Designing a minibinder for NDUFAF3

The target was NADH dehydrogenase [ubiquinone] 1 alpha subcomplex assembly factor 3, from Ceratocystidaceae.

Target sequence: MGSLDVLGNLPVPGSSVTTCTPRGFKLHNGKMTDNGDAIMMFSDHVVRWRPWEHKKMGGHMRILNDKGQLDLPEEVFGVFDVMWPRPDMIIFGSGPSIAPMSPAMRDVFVRLGIRVDVLDTRNAAAQYNLLATERGVEAIAAALFPMGWKDGVGAENA

Starting binder: NFEESIYDFVLELFIKGIKNGKIKSAEEFMEIMEEILETMGGKLSKREIKKLMKRMKEYDEERKRR

This is the structural model for those sequences.
Amino acid sequence: MGSLDVLGNLPVPGSSVTTCTPRGFKLHNGKMTDNGDAIMMFSDHVVRWRPWEHKKMGGHMRILNDKGQLDLPEEVFGVFDVMWPRPDMIIFGSGPSIAPMSPAMRDVFVRLGIRVDVLDTRNAAAQYNLLATERGVEAIAAALFPMGWKDGVGAENA
Amino acid sequence: NFEESIYDFVLELFIKGIKNGKIKSAEEFMEIMEEILETMGGKLSKREIKKLMKRMKEYDEERKRR
């Protein structure tokens, strides 16, 4: 029990992001997307995520409001209402450019008790990889839009 | 591919929810999940939903017999 080699033996989660591409992602477990979908990660699951398909999004592919803030309706985060336990933190990747989070969207995560951070997607993926490895996949979630995301257009043709 | 993981993901949510007393039945859980699934990649087919319901009910019945 006296070893100080505590970080060298931590397993890399299968949900770790190895590559961010314009239309998607490649993961440590060999799975990939290449169709413009976002991904959401929690408890070492990675699922395709298409918030723009929710009724409350109004039929458009904008994730930023007129102030340039990341601003999604609470209904696209409903999975966290049924997740037990909930993660301590969620990391958002807002595409190629960092965006601040709108107060309304921040309030959703305050209600859920989940800390939130927003980075550009490449840096968000790197942060997810680090924190999920160090703190565990149940503590850290992420939601990432592809690097080719153009607000209002998506990333399918990037 | 990712679509296979959504079946296992939904089942895991159910199992954790029922273990924690947050979900009381497969029917209640799937009603909640219907809106959540609108934003997940791909829809579960009717056949997949039947399989999932069967598996969730089997889990709940097995748990109650312990």
């Amino acid at each position: 029990m006296g070893s100080l080699d505590v970080l060298g033996n931590l397993p890399v989660p299968g949900s770790s992001v190895t590559t961010c591409t314009p239309r998607g992602f490649k993961l440590h477990n060999g799975k990939m997307t290449d169709n413009g979908d976002a991904i959401m990660m929690f408890s070492d699951h990675v699922v395709r995520w298409r918030p723009w398909e929710h009724k409350k999004m109004g039929g458009h592919m904008r994730i930023l409001n007129d102030k340039g803030q990341l601003d999604l309706p609470e209904e696209v985060f409903g999975v966290f209402d049924v997740m037990w336990p909930r993660p301590d933190m969620i990391i958002f990747g807002s595409g190629p450019s960092i965006a601040p989070m709108s107060p309304a969207m921040r309030d959703v995560f305050v209600r859920l008790g989940i800390r939130v951070d927003v980075l550009d997607t490449r840096n968000a993926a790197a942060q997810y990889n680090l924190l999920a490895t160090e703190r565990g996949v149940e503590a850290i979630a992420a939601a990432l839009f592809p690097m080719g995301w153009k607000d209002g257009v998506g990333a399918e043709n990037a | 591919n990712f679509e296979e993981s959504i079946y296992d993901f939904v089942l895991e949510l159910f199992i954790k929810g029922i273990k924690n007393g947050k979900i009381k039945s497969a029917e209640e859980f799937m009603e909640i999940m219907e809106e959540i699934l609108e934003t997940m990649g791909g829809k579960l087919s009717k056949r997949e939903i039947k399989k999932l319901m069967k598996r969730m009910k089997e889990y709940d019945e097995e748990r109650k017999r312990r």

All structures and binding effects described here were predicted by computer, and none was measured in a laboratory.

The first round swapped F2R and E3D in the binder's opening loop, and computed binding stayed about level. F2 had lain against the target's L27, K31 to T33 and V46 to R48, while E3 had only grazed R48. Neither replacement held a steady contact, so that broad patch apparently contributed less than its size suggested. The starting design remained the running best.

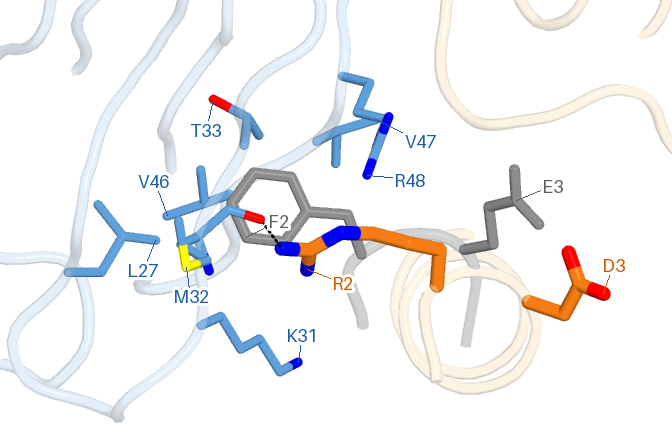
F2R and E3D beside target L27, M32, V46 and R48, with old side chains in gray, new ones in orange and target residues in blue. Here and below, any dashes link polar atoms that lie close in one sampled model; some don't hold up in repeat predictions, and the text doesn't count them.

Next came E12R in the first helix and M33N in the second, a pair computed to be strongly unfavorable. The variant could not be placed reliably on the target. E12 had hydrogen-bonded to the target's H45, which arginine may have suited poorly. M33 had hardly reached the target's V82, but a polar asparagine there could have disturbed the binder's own packing.

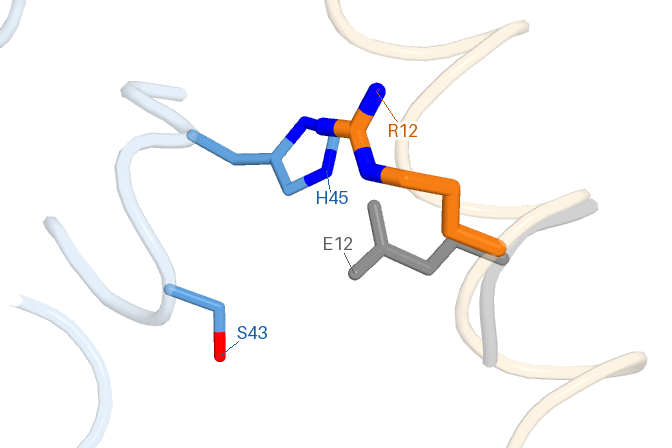
E12R near target S43 and H45, with the variant laid onto the earlier pose.

With E12M and the loop swap M40G, computed binding hardly moved. M12 traded the hydrogen bond for packing against the target's F42, S43 and H45, and the binder's L13 and K16 also reached F42. Glycine gave up the methionine's contact with target V47. Gains and losses may have cancelled, and neither swap was kept.

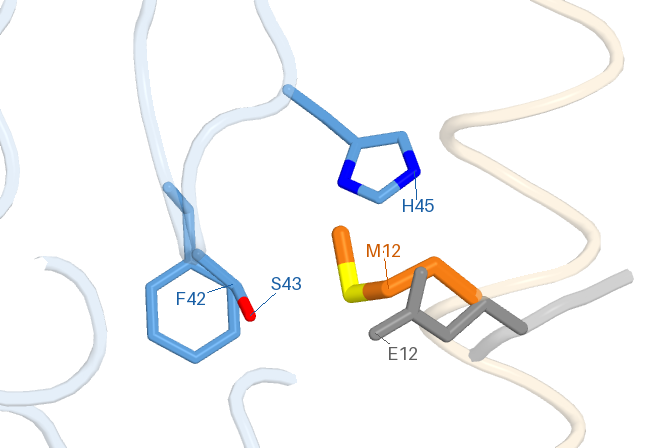
E12M beside target F42, S43 and H45.

F9H and E35F, one in each helix, sent computed binding sharply down, leaving no dependable pose. F9 had rested on the target's F42, H45, V47 and V79, a largely greasy surface that would probably suit histidine less. Phenylalanine also could not make E35's hydrogen bond to target H54. Either swap might have been responsible.

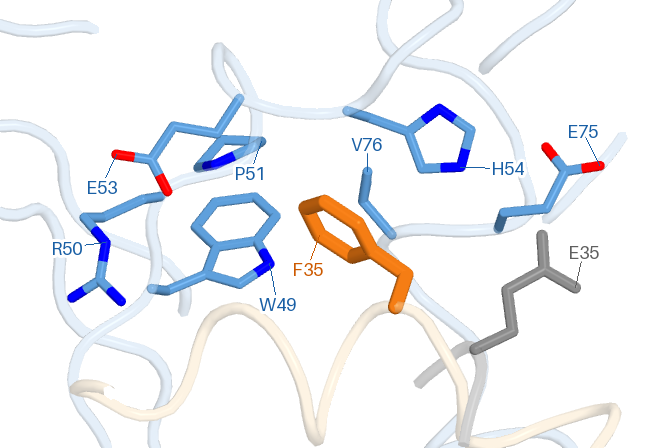
E35F among target W49, R50, H54 and E75.

E3Y, tried alone in the opening loop, was computed to be about neutral. The tyrosine merely brushed the target's R48, as the glutamate had, so the ring found no real partner.

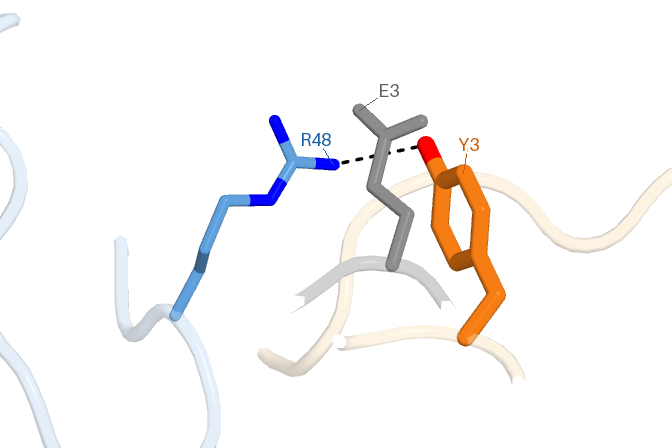
E3Y beside target R48.

The following round combined K16T, K22N, E35L and E38S, and computed binding fell a long way. In the first helix, T16 lost the lysine's salt bridge to target E138, and in the second, L35 lost the hydrogen bond to H54. Position 38 stayed marginal. In the connecting loop, N22 left the target's W84 and hydrogen-bonded to the backbone of V82 and M83, which apparently did not make up for the losses.

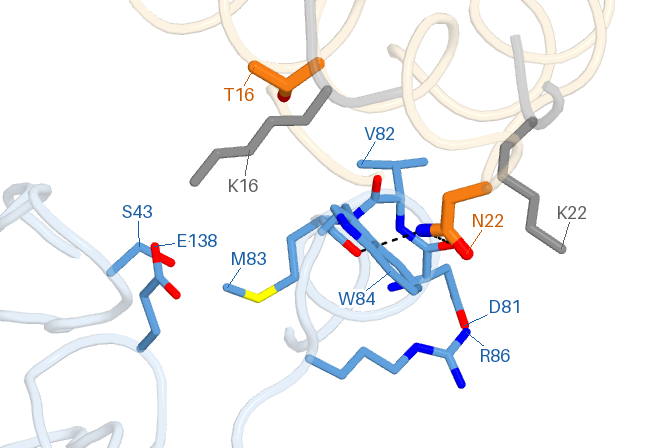
K22N and K16T near target V82, M83, W84 and E138.

For E12K with K16I, both in the first helix, computed binding went down. K12 kept only a faint touch on the target's H45, and I16 leaned on W84 instead of pairing with E138. The binder's E35 also came close to the like charge of target E75. Losing the polar anchors was a plausible cause.

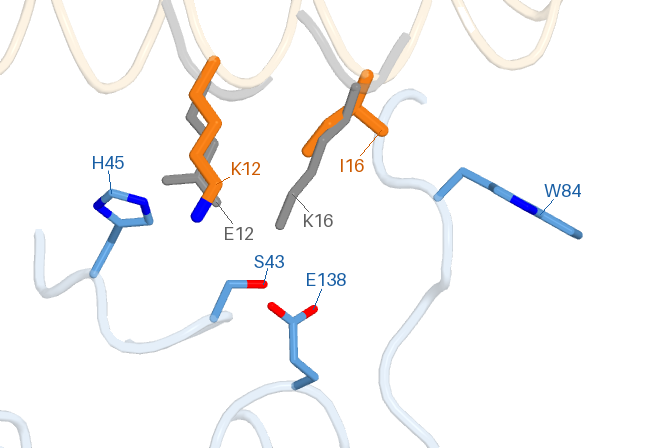
K16I and E12K near target H45, W84 and E138.

F2S, T39Q, M40W and G41Y were together computed to be unfavorable. S2 let go of the patch under F2. Where the second helix ran into a loop, Q39 added a hydrogen bond to target W49, W40 spread over F42, V47 and V79, and Y41 lay against R48. Yet the binder's E12 and K16 lost their bonds to H45 and E138, suggesting that bulk at one end had shifted the other.

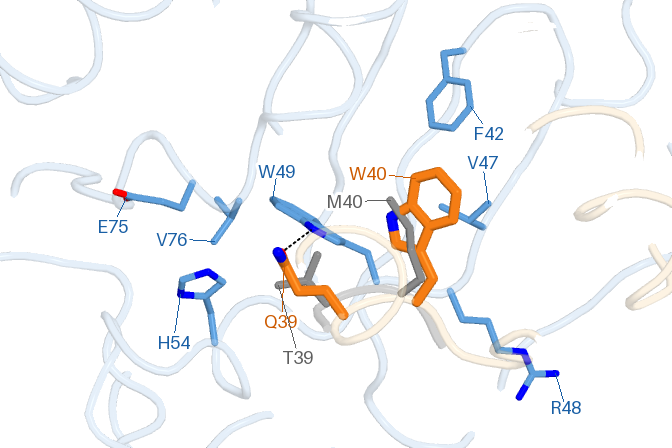
T39Q and M40W among target F42, V47, W49 and H54.

Swapping T39H and M40D drove computed binding far down, and no convincing complex emerged. T39 had formed a backbone hydrogen bond with the target's R50 while nestling against P51 and H54. Histidine may have crowded that spot, and aspartate would have brought a charge to the nonpolar V47, where burying it would be costly.

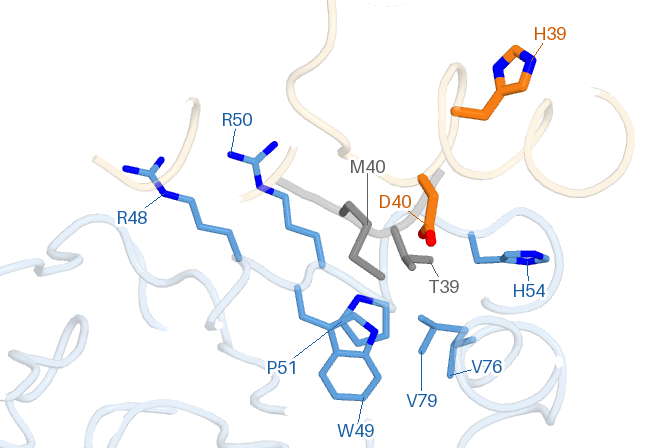
T39H and M40D near target W49, R50 and H54, with the variant laid onto the earlier pose.

With G17L in the first helix and M40F in the loop, computed binding went up. The binder's methionine had rested only on target V47, whereas F40 reached F42, V47, W49 and V79, a hydrophobic pocket well suited to an aromatic ring. L17 only skimmed the target's V82 and W84, though leucine also favors a helix more than glycine does. The contacts pointed toward F40, but the swaps were not separated. Both were carried into the new running best.

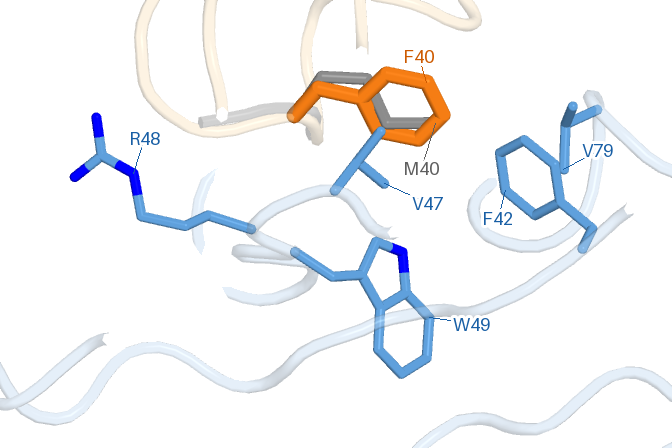
M40F among target F42, V47, W49 and V79.

Against that design, E3R, E35D, I36L and F40Y were computed to be very unfavorable. R3 gave up the salt bridge that E3 now made with target R48. In the second helix, the shorter D35 no longer reached H54, and L36 kept G78 and V79 but lost V82. Y40 stayed in the pocket, exchanging the target's F42 for the target's M40, and its hydroxyl may have been awkward in such oily surroundings.

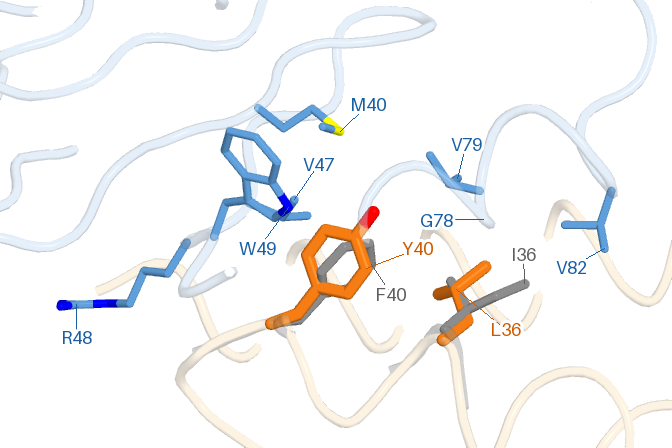
F40Y and I36L near target M40, V47, W49, V79 and V82.

Computed binding also went down with N1A, E38H, T39I and G41D. A1 lost a backbone hydrogen bond to target K31, and H38 stayed peripheral. I39 settled against the target's W49, H54 and V76, while the binder's E35 lost hold of H54. D41 formed salt bridges with target R48 and R50 but sat near the negative D37, which may have offset that attraction.

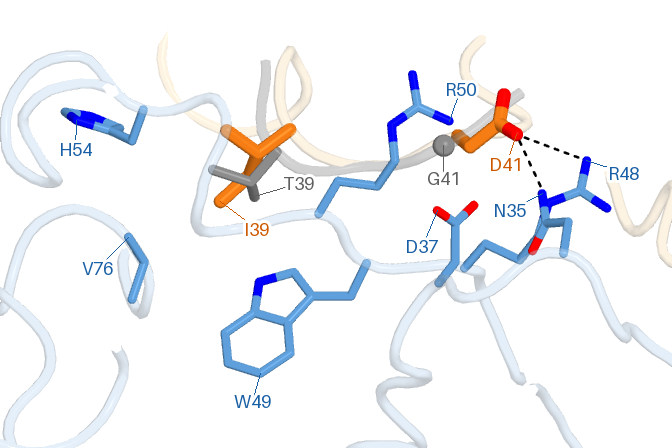
T39I and G41D near target D37, R48, W49, R50 and H54.

A round of loop swaps, E3M, K22Q, F40I and G42A, was computed to be heavily unfavorable and gave no trustworthy pose. It removed the charge that paired with target R48, the lysine lying on W84 and the ring in the pocket, along with a glycine at the interface's edge. Isoleucine may have filled the pocket poorly, but the causes could not be told apart.

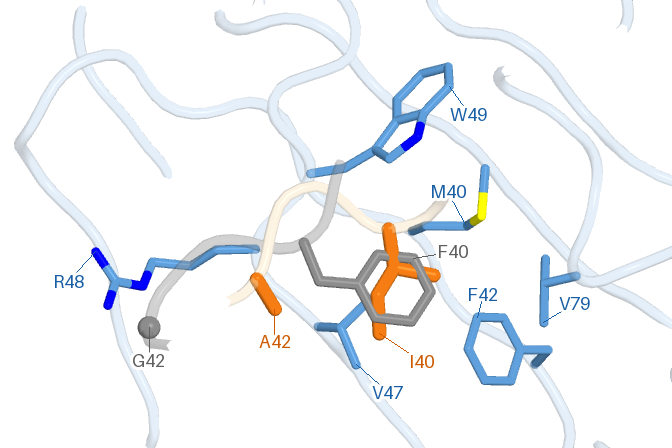
F40I and G42A near target F42, V47, R48 and W49, with the variant laid onto the earlier pose.

F2L, S5P, I6V and F9L, in the opening loop and first helix, left computed binding much as it was. L2 kept most of the phenylalanine's patch and added backbone hydrogen bonds with target M32 and R48. P5 lost the serine's bond to the backbone of V46, and V6 no longer reached V47. L9 retained the target's F42 and H45 but not V79 or M83. This end seemed tolerant of smaller side chains, though the running best stood.

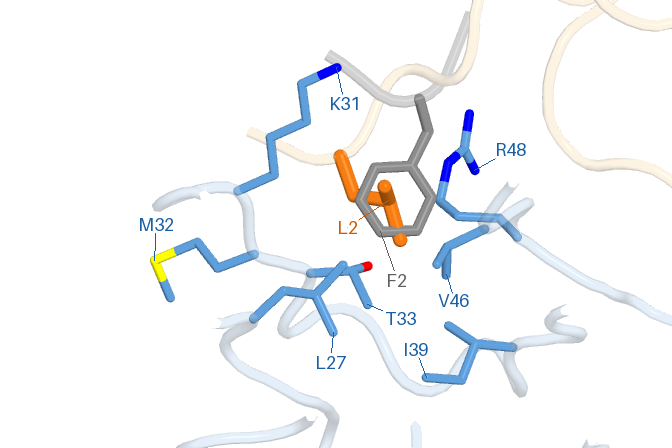
F2L beside target K31, M32, T33, V46 and R48.

Computed binding dropped steeply with E38D and F40Q. Position 38 had contributed little contact to begin with, but Q40 only grazed the target's M40, W49 and V76, and the binder's G41 lost its backbone hydrogen bond to R48. The likeliest reading was that a polar amide could not replace the ring, loosening the neighboring loop as well.

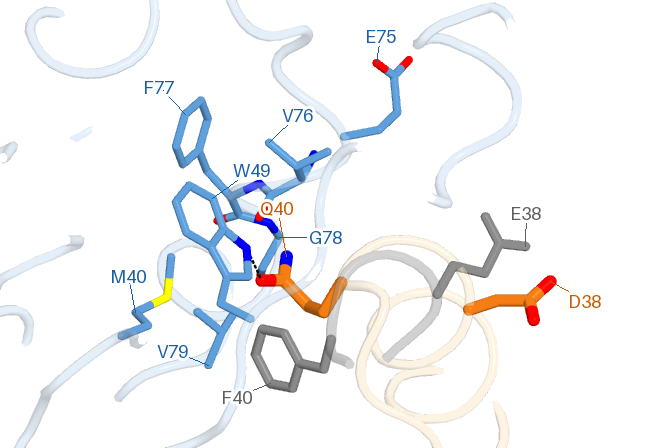
F40Q and E38D near target M40, W49, V76 and V79, with the old binder laid onto the new pose.

E38K, T39V, G41A and G42R, around the end of the second helix, were computed to be favorable. V39 kept the backbone bond to target R50 and the packing on P51, H54 and V76, and added W49. Valine has threonine's shape with a methyl in place of the hydroxyl, which plausibly suited that nonpolar corner. A41 kept its backbone bond to R48 and now rested against R48 and R50. K38 barely met the target's E53, and R42 had no steady partner. No swap could be credited alone, and all four entered the running best.

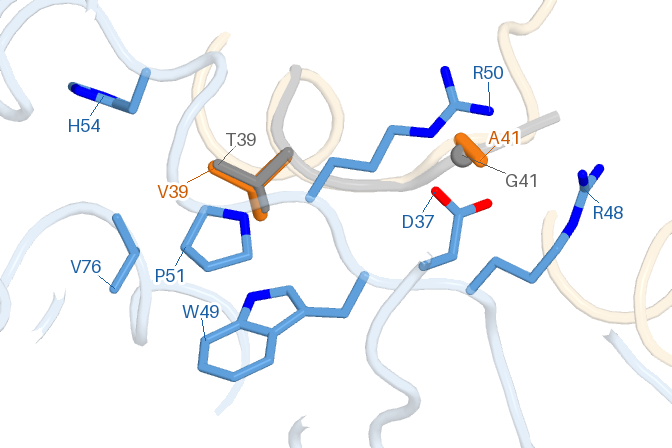
T39V and G41A among target R48, W49, R50, P51 and V76.

Then came F2I, F9W, K16E and F40W, and computed binding went down. I2 covered less of the target, losing K31, M32 and I39. W9 gained no partners over phenylalanine, and W40 lost the target's M40 and W49, so the larger rings seemed to offer nothing. E16 lay on target W84 but carried the wrong charge for pairing with E138.

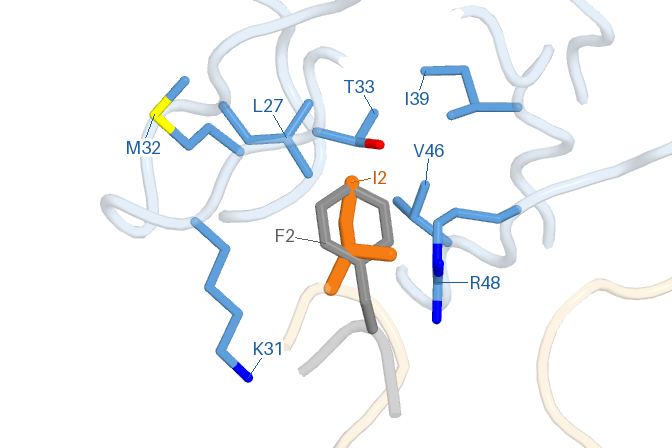
F2I beside target L27, K31, M32, V46 and R48.

F9I, on its own in the first helix, was computed to be favorable. Isoleucine held the target's F42 and H45 and gave up V79, and the binder's F40 lost touch with F42. Farther along the helix, however, L13 now pressed on target V82 and M83, and L17 on V82. The more compact side chain may have let the helix sit closer. This variant became the running best.

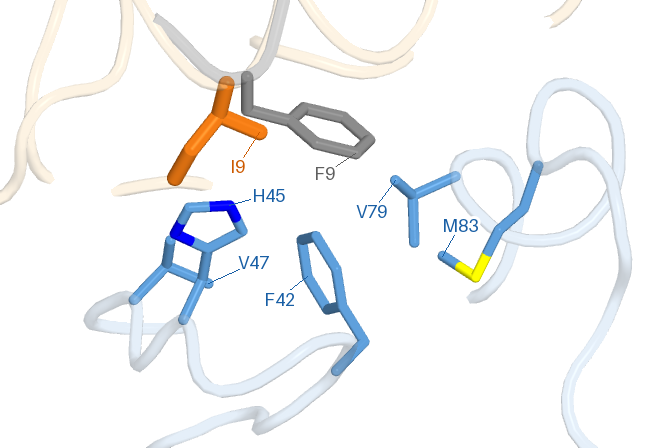
F9I among target F42, H45, V79 and M83.

With K19E in the first helix and the loop swap K43R, computed binding was essentially unchanged. Position 19 had no steady target contact either way. R43 turned a glancing contact with target E53 into a salt bridge, while the binder's I6 slipped off V47. An exposed salt bridge competes with water and may have been worth little, and neither swap was kept.

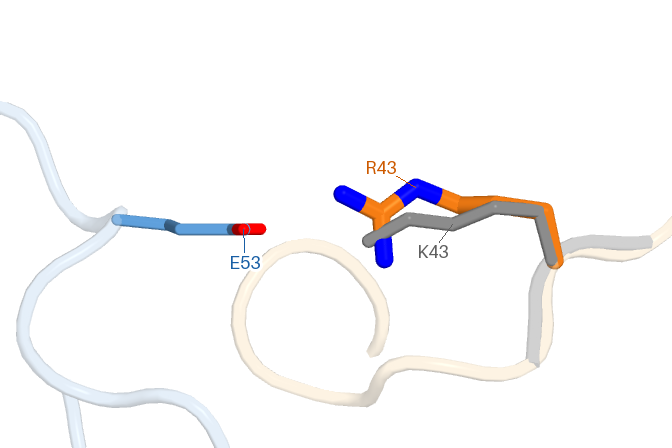
K43R beside target E53.

The best design overall carried F9I, G17L, E38K, T39V, M40F, G41A and G42R. Its computed binding was far above that of the start, and its interface was predicted with confidence.

Final binder: NFEESIYDIVLELFIKLIKNGKIKSAEEFMEIMEEILKVFARKLSKREIKKLMKRMKEYDEERKRR

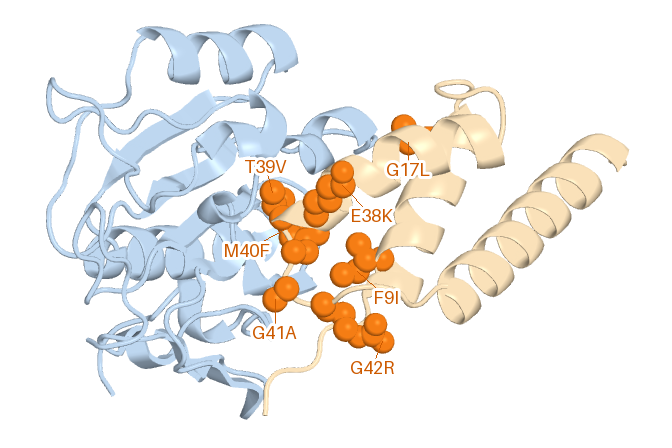
The whole final complex, with the target in pale blue, the binder in pale orange and side chains that differ from the start as orange spheres.

Taken together, the predictions favored phenylalanine at binder position 40, in the pocket of target M40, V47, W49 and V79. Beside it they favored small nonpolar residues, V39 and A41, with backbone hydrogen bonds to target R50 and R48. Isoleucine at position 9, the only gain traced to a single swap, suited the target's F42 and H45, while the binder's L13, L17 and I36 covered the hydrophobic surface around V82.

At the rim, the predictions supported keeping the binder's E35 for target H54 and K16 for E138, with E12 or perhaps a methionine facing H45. Positions 2 and 3 were forgiving. They argued against a positive charge at 12, histidine or tryptophan at 9, and a polar, charged, β-branched or oversized side chain at 40, although each of those warnings came from rounds that changed several residues at once.